# An antibody against the helical face of a bacterial dehydratase

The surface covered by this antibody was mostly helical, with a small hydrophobic patch bordered by lysines, glutamates and neutral polar side chains. It belonged to a putative pterin-4-alpha-carbinolamine dehydratase from the Terrabacteria group.

Target: MAKLEESEILSALKEKIKGWEHTGDEIKKVYNFKDFNASIKFVNNLAGIAESMSHHPDIKIQYNKVTLNLSTHDEGGITSKDIKLAQKADEISS

Starting antibody Fv: VH: EVQLQQSGAELVRAGSSVKMSCKASGYTLTDDYSNWVKQRPGQGLEWIGYIDTDTGETKYNEKFKGKTTLTVDKSSSTAYMQLRSLTSEDSAVYFCARTRPPLMEATAAYWGQGTTLTVSS VL: DISMTQGTSSLSARLGDRVTISCRASQDIYIVVNWYQQKPDGTVSLLIYYTSKLLSGVPSRFSGSGSGTDYSLTISTLEQEDIATYFCQQYYGQSATFGGGTKLEIK

In silico complex, binder last:
């Protein structure tokens, strides 16, 4: 798969993955949950998806906040896999 | 609205090959995955595999790798499945199904009507 | 590979009953479970994805739940149109696999 051009990333941020931001060679979102147990539940559900895709996010948990950073290291930037994982994360977060 | 129209029923001889089609109609067909599912008479559902309609990348159930080839014609929004070296075990209804993010790639969200294949000896 | 077992192949219920259909995975599948309905005419529809997410347009009497290896589909109040065969499917493993199906009939 190929690294996305900046215009493709901007289009995805507007059309597919609202609330995500482009930072450096990654895309990032902070999710806010009710409490720590809800954060852990989200992370566990996301882990199942990530393993099935063989594509894994950077995850940071701070009580009720979960920060995801996505990139494709082999390509040195953002690919369609990152966008698709972001869409799935958004879907299971609510 | 996405609609999937599959090609008509096939009656073919054992040992030959068949290629069936699944045409999608509707608005945009980006990020779609076209899945194929087998159902023998009176039996359950069996996942064959999928093809990414944008890239042509495939994933197959290992059971079907030597039997099946999945292809797509992006310009006509048509997915194809070829079955080779047909035997009576291949007699079944074959469904195509489409999905897109945020669903997983093998989630069959929208289904065609099925194509009945009968393999005669 | 991951197998899905629907322990009941046929289930009889009365209109208005609460019906629960079970599915067990051979290993933990971390919510990556779908449920499908196949009507007597052969028509197949997705009902539930990610264990509990209801596809748009599916009646709210359908619900899904589960975790680990144990998952279920519930119909809160059975209607005539719900007479069908129900299949679970996992896609946590390398191949998606369906359960054997549970045929739901009127008692």
């Amino acid at each position: 798969m190929a690294k996305l051009e900046e215009s493709e990333i901007l289009s995805a941020l507007k059309e597919k993955i609202k609330g995500w931001e482009h930072t450096g060679d990654e895309i990032k979102k902070v999710y806010n949950f009710k409490d720590f147990n809800a954060s852990i539940k989200f992370v566990n559900n996301l882990a199942g998806i990530a393993e099935s895709m063989s594509h894994h996010p950077d995850i940071k948990i701070q009580y009720n906040k979960v920060t995801l950073n996505l990139s494709t290291h082999d390509e040195g930037g953002i690919t369609s896999k990152d966008i698709k994982l972001a869409q799935k994360a958004d879907e299971i977060s609510s | 609205e996405v609609q999937l129209q599959q090609s008509g029923a096939e009656l073919v001889r054992a040992g030959s090959s068949v290629k069936m089609s699944c045409k999608a109609s509707g608005y945009t067909l980006t990020d779609d995955y076209s899945n194929w599912v087998k159902q023998r008479p009176g039996q359950g559902l069996e996942w064959i595999g999928y093809i990414d309609t944008d890239t042509g990348e495939t994933k197959y159930n290992e059971k079907f790798k030597g039997k099946t080839t999945l292809t797509v014609d992006k310009s006509s929004s048509t997915a194809y499945m070829q079955l080779r070296s047909l035997t009576s075990e291949d007699s079944a209804v074959y469904f195509c199904a489409r999905t897109r993010p945020p669903l997983m790639e093998a989630t069959a969200a929208y289904w065609g009507q099925g194509t009945t294949l009968t393999v005669s000896s | 590979d991951i197998s899905m077992t629907q322990g009941t192949s046929s289930l009889s219920a009365r209109l208005g009953d609460r019906v629960t259909i079970s599915c067990r995975a051979s290993q933990d599948i971390y919510i990556v479970v779908n449920w499908y309905q196949q009507k007597p005419d052969g028509t197949v529809s997705l009902l539930i994805y990610y264990t509990s997410k209801l596809l748009s347009g599916v009646p709210s009497r359908f619900s899904g739940s589960g975790s680990g290896t144990d998952y279920s589909l519930t119909i809160s109040t059975l209607e005539q149109e719900d007479i069908a065969t129900y299949f679970c499917q996992q896609y946590y493993g390398q191949s998606a696999t369906f359960g054997g199906g549970t045929k739901l009939e009127i008692k």

Every structure and outcome here was computed, not measured in a lab. Numbering runs sequentially along each chain. Antibody residues are marked heavy or light, and unmarked residues are the target's. Each candidate was built on, and compared with, the best design so far, called the template.

At the start, the heavy chain met the target's lysines K16, K84 and K88. The light chain covered the stretches from N45 to S52 and from E91 to S94, including the hydrophobic I49 and I92.

## Around K84, N45 and E91

The short version for heavy Y33Q/light Y91K was a prediction of far worse binding. Heavy Y33 had rested against K84 and hydrogen-bonded to it, whereas glutamine made no lasting contact, and heavy P101 also lost K84. Lysine at light 91 only grazed S52, losing a backbone hydrogen bond. Either substitution could have been responsible.

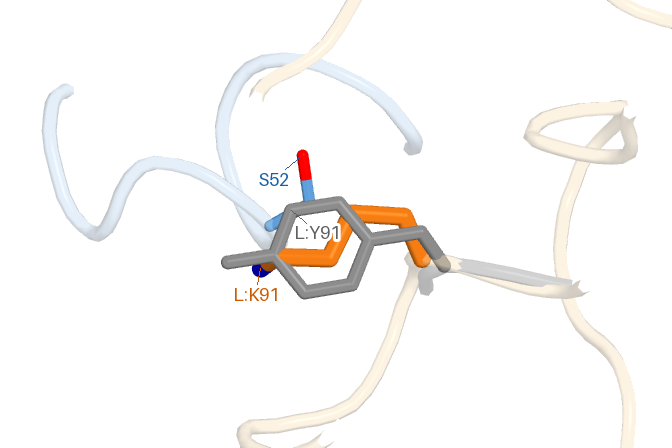
Light Y91K beside S52, with the old side chain gray, the new one orange and the target blue. Each close-up shows one of several predicted models, with close polar atoms joined by dashes; the discussion ignores those that don't recur across predictions.

When we introduced light I31L/Y49Q, we saw much looser predicted binding. Light I31 had sat against N45, while light Y49, a framework residue, had offered E91 both packing and a hydrogen bond. The candidate could not be placed reliably on the target, so its new contacts were unknown.

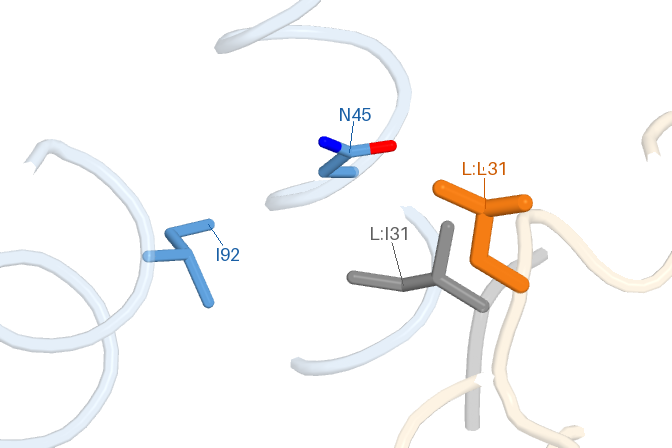
Light I31L with the target's N45 and I92.

The light Y30R/I31S candidate's modelled binding fell far below the template's. These neighbors had covered G48 and N45, and their replacements gave no dependable structure. Trading a ring and a branched hydrocarbon for polar side chains may have spoiled the fit against this helix.

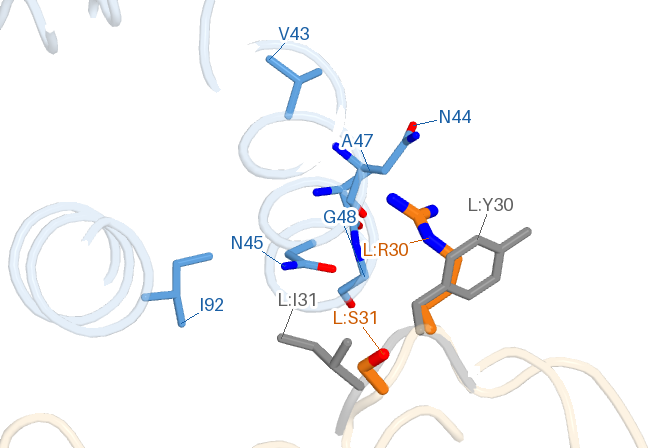
Light Y30R/I31S laid onto the template's pose, near N45, G48 and I92.

For heavy D52T/light Y49L, the verdict was likely much worse binding. Threonine lacked the charge behind heavy D52's salt bridge with K84, and leucine could not reproduce light Y49's hydrogen bond to E91. Both losses were plausible causes, but the pose was too uncertain to inspect.

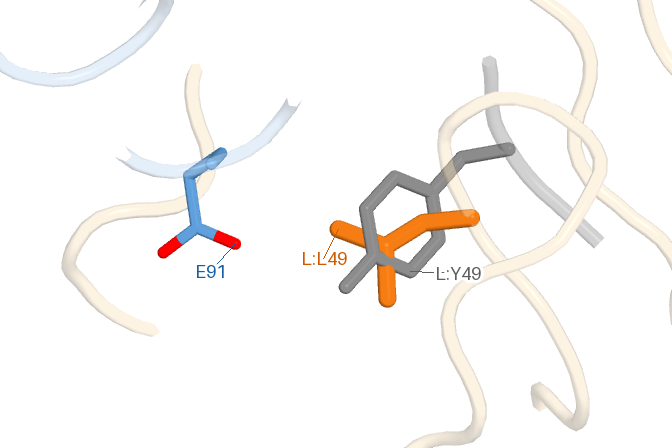
Light Y49L next to the target's E91.

## The helix faces at Q87 and S52

With heavy P102I/light Y91T in place, predicted binding held about steady. Isoleucine kept the proline's contact with E91 but not Q87, and heavy P101 lost K84 and Q87. In return, the heavy L103 backbone bonded to K88, while light Y92 gained packing and a backbone bond at S52. Threonine at light 91 kept its own backbone bond to S52. Gains and losses may have cancelled, and the template stayed.

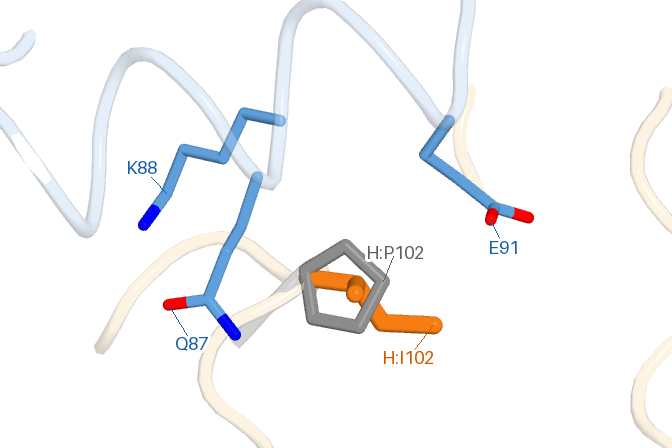
Heavy P102I among Q87, K88 and E91.

The heavy P101K/light Y91L candidate greatly underperformed the template in computed binding. Leucine preserved the backbone bond to S52. The new lysine still touched Q87, but gave up the proline's contact with K84 and brought a positive charge close to K16. Repulsion was therefore a reasonable, though unisolated, explanation.

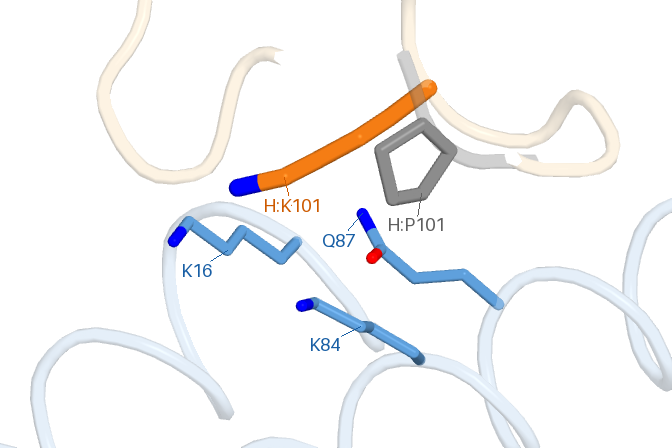
Heavy P101K with K16, K84 and Q87.

In short, light Y50F/Y92F meant likely worse binding. Light F50 still lay against I49, E91 and I92 and added K88, while light F92 still covered G48 and E51. The contacts did not explain the decline, although the missing hydroxyls might have suited these partly polar surroundings.

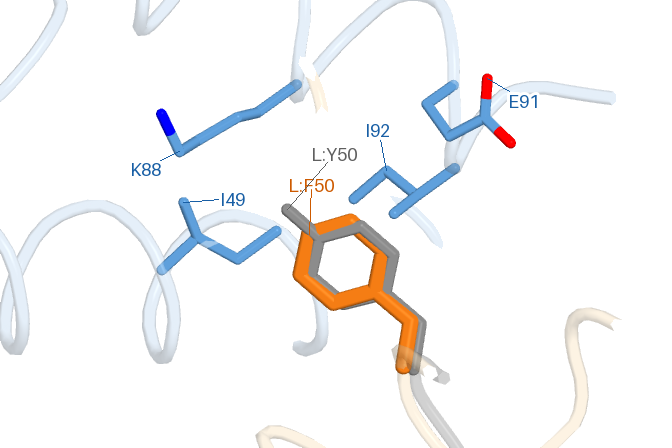
Light Y50F with I49, K88, E91 and I92.

Introducing light Y91V/Y92K left expected binding roughly unchanged. Valine retained the backbone bond to S52. Lysine lost the ring's contacts with G48 and E51 but bonded to S52 through its own backbone. Neither tyrosine seemed indispensable here, though the substitutions were not carried forward.

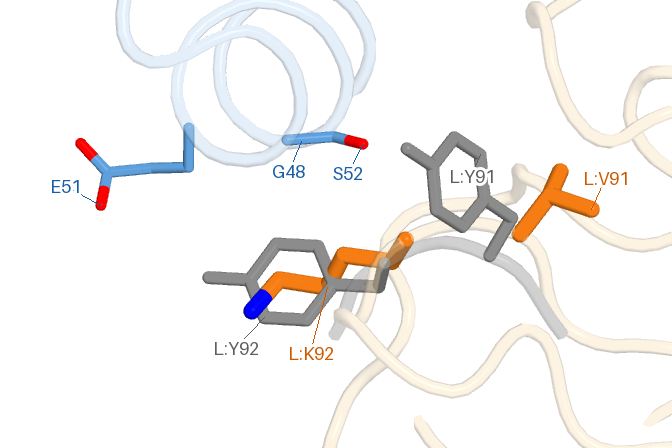
Light Y91V/Y92K beside G48, E51 and S52.

## Heavy CDR3, light CDR1 and their neighbors

The heavy P102S/light Y30G/light V33L candidate outperformed the template in predicted binding and replaced it. Serine kept the proline's contacts with Q87 and E91. Glycine gave up the tyrosine's contact with G48, and light 33 had no persistent target contact before or after. Elsewhere, light Y92 gained a backbone bond to S52, and heavy P101 lost K84 and Q87.

Similar shifts had accompanied heavy P102I/light Y91T without benefit, so contacts alone did not account for the gain. The loops may have settled more comfortably, but no single substitution could be credited.

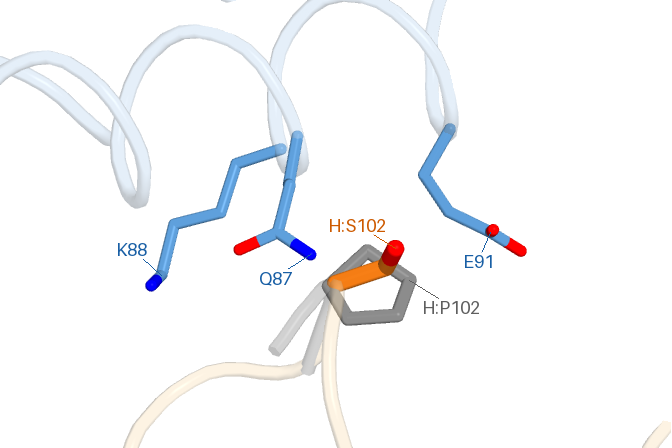
Heavy P102S near Q87, K88 and E91.

The summary for heavy Y33R/E105D was likely far worse binding. The shorter aspartate kept the salt bridge with K88, but arginine lost the tyrosine's hydrogen bond to K84 and found no stable partner. Light Y91 and light Y92 also lost their backbone bonds to S52. As with heavy Y33Q, the result suggested that tyrosine suited K84, since its ring can lie along a lysine's hydrocarbon stem.

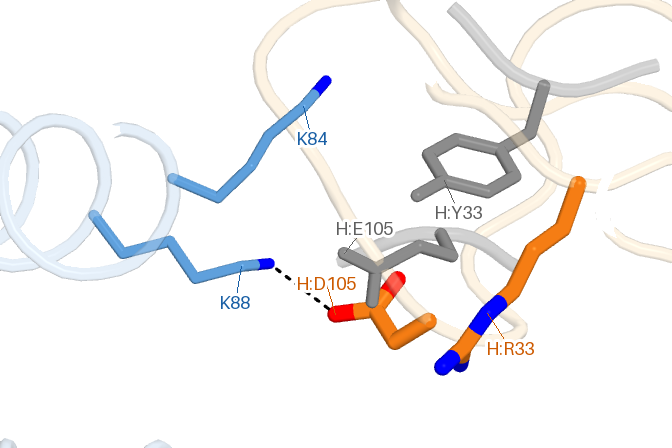
Heavy Y33R/E105D with the target's K84 and K88.

When we introduced light V32I/Y50M/Y91K, modelled binding became much looser. Isoleucine settled against I49, which valine had only brushed, but methionine at light 50 lost I49 while keeping E91 and I92. Lysine at light 91 again only grazed S52. The disturbance spread: heavy S102 lost E91, heavy E105 lost its salt bridge with K88, and light Y92 lost its bond to S52.

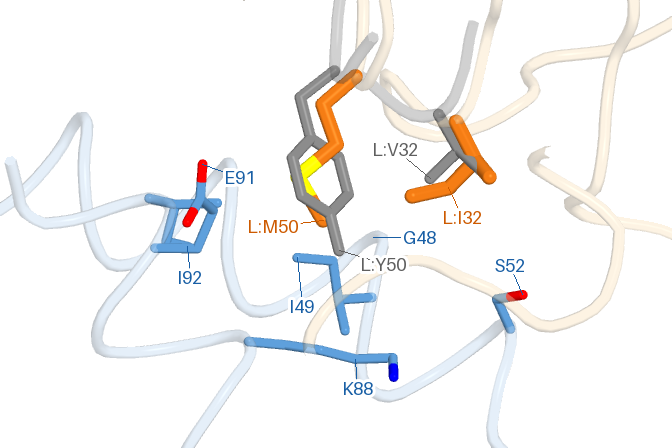
Light V32I/Y50M with target residues including I49, E91 and I92.

The heavy D52R/S102K candidate trailed the template in predicted binding. Lysine preserved the serine's contacts with Q87 and E91. Arginine, however, turned the salt bridge with K84 into a meeting of like charges, and heavy Y33 lost its hydrogen bond there. The charge reversal looked the likelier cause.

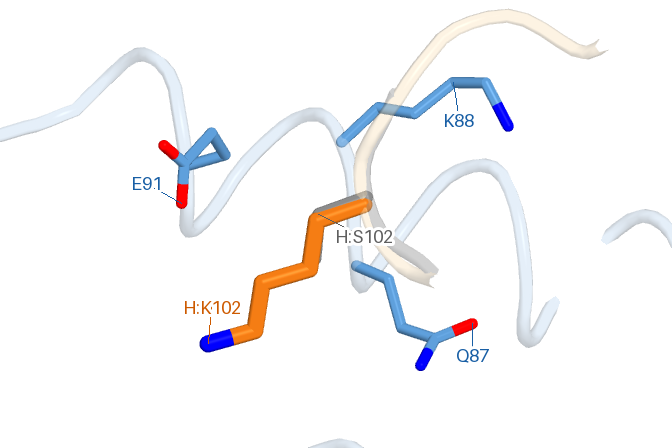
Heavy S102K beside Q87, K88 and E91.

## The I49 and I92 patch and its borders

For light I31H/V32F, the short answer was likely much worse binding. In the template, light I31 touched N45 and I92, and light V32 skimmed G48 and I49. Adjacent rings may have crowded this space, but no trustworthy pose emerged to confirm that.

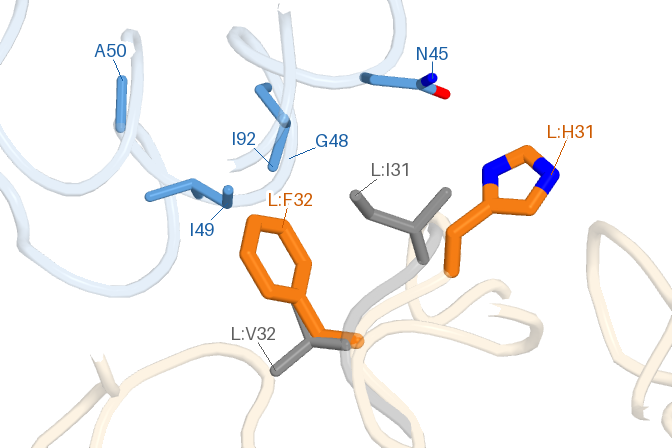
Light I31H/V32F laid onto the template's pose, near N45, G48, I49 and I92.

Adding light Y49R/K53Q/Y92L gave far looser computed binding. Light Y49 had bonded to E91, light K53 to the backbone of E91 and S94, and light Y92 had spanned G48, E51 and S52. Arginine might seem a natural partner for E91, yet this combination produced no reliable arrangement, and the individual effects could not be separated.

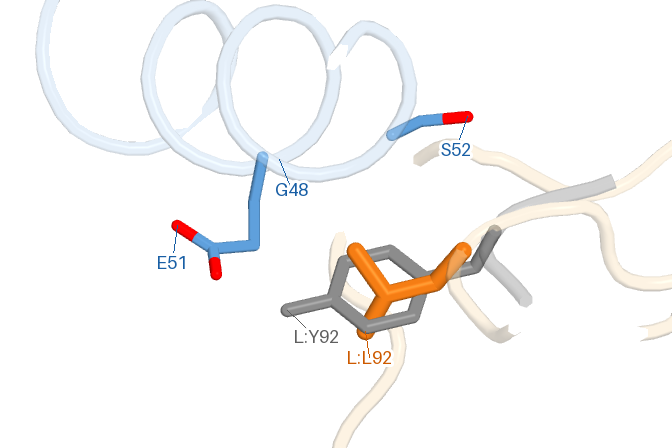
Light Y92L with G48, E51 and S52.

The heavy D31E/heavy D52W/light I31L candidate fell far short of the template in expected binding. The aspartates had formed salt bridges with K16 and K84, respectively. Glutamate kept the charge with a longer reach, tryptophan exchanged it for bulk, and leucine altered the branching that had met N45 and I92. The complex was too uncertain to assign new contacts.

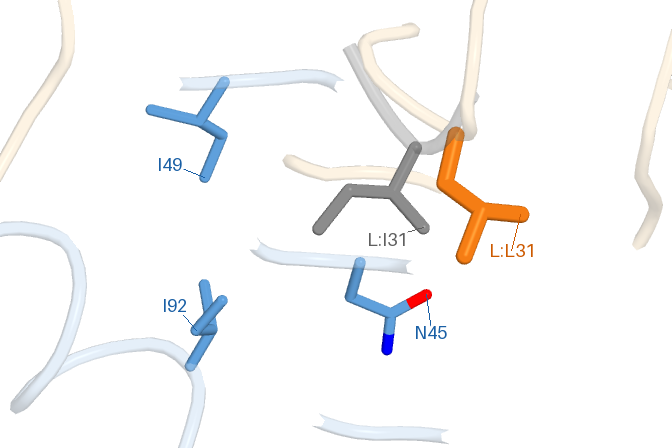
Light I31L laid onto the template's pose, beside N45, I49 and I92.

The short version for light V32L/Y91V was likely better binding, and both substitutions were kept. Leucine rested against I49, where the shorter valine had hardly reached. Valine at light 91 lost the backbone bond and only brushed S52, so that bond was evidently dispensable. Fuller hydrophobic contact with I49 plausibly drove the gain, although light V32L was never tested alone.

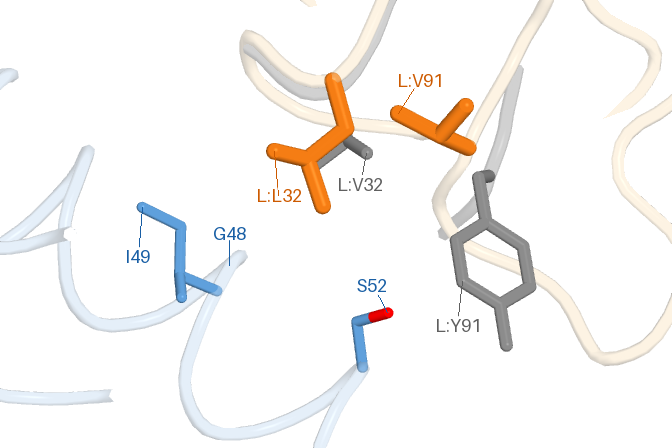
Light V32L/Y91V with G48, I49 and S52.

## The whole interface

That candidate was the best overall, with predicted binding far better than the start and a confidently modelled interface. It carried heavy P102S and light Y30G/V32L/V33L/Y91V.

Final antibody Fv: VH: EVQLQQSGAELVRAGSSVKMSCKASGYTLTDDYSNWVKQRPGQGLEWIGYIDTDTGETKYNEKFKGKTTLTVDKSSSTAYMQLRSLTSEDSAVYFCARTRPSLMEATAAYWGQGTTLTVSS VL: DISMTQGTSSLSARLGDRVTISCRASQDIGILLNWYQQKPDGTVSLLIYYTSKLLSGVPSRFSGSGSGTDYSLTISTLEQEDIATYFCQQVYGQSATFGGGTKLEIK

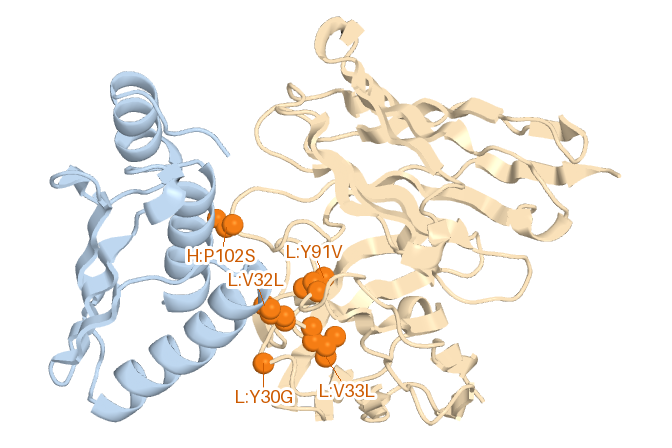
The final complex, with the target pale blue, the antibody pale orange and side chains that differ from the start as orange spheres.

The predictions favored acidic partners for the target's lysines: heavy D31 for K16, heavy D52 for K84 and heavy E105 for K88, with heavy Y33 also holding K84. Over I49 and I92, they favored hydrophobic cover from heavy M104, light I31, light L32 and light Y50. At the edges, they favored hydrogen bonds from light Y49 to E91, from light K53 to the target backbone, and from the light Y92 backbone to S52. Small residues suited heavy 102 and light 30 in the final combination, as did valine at light 91.

The predictions disfavored positive charge at heavy 33, 52 and 101, near the target's lysines, and lysine at light 91. They also disfavored paired rings at light 31 and 32, and every candidate that replaced light I31, light Y49 or light Y50. Because substitutions always came in groups, each of these preferences remained an inference about its position.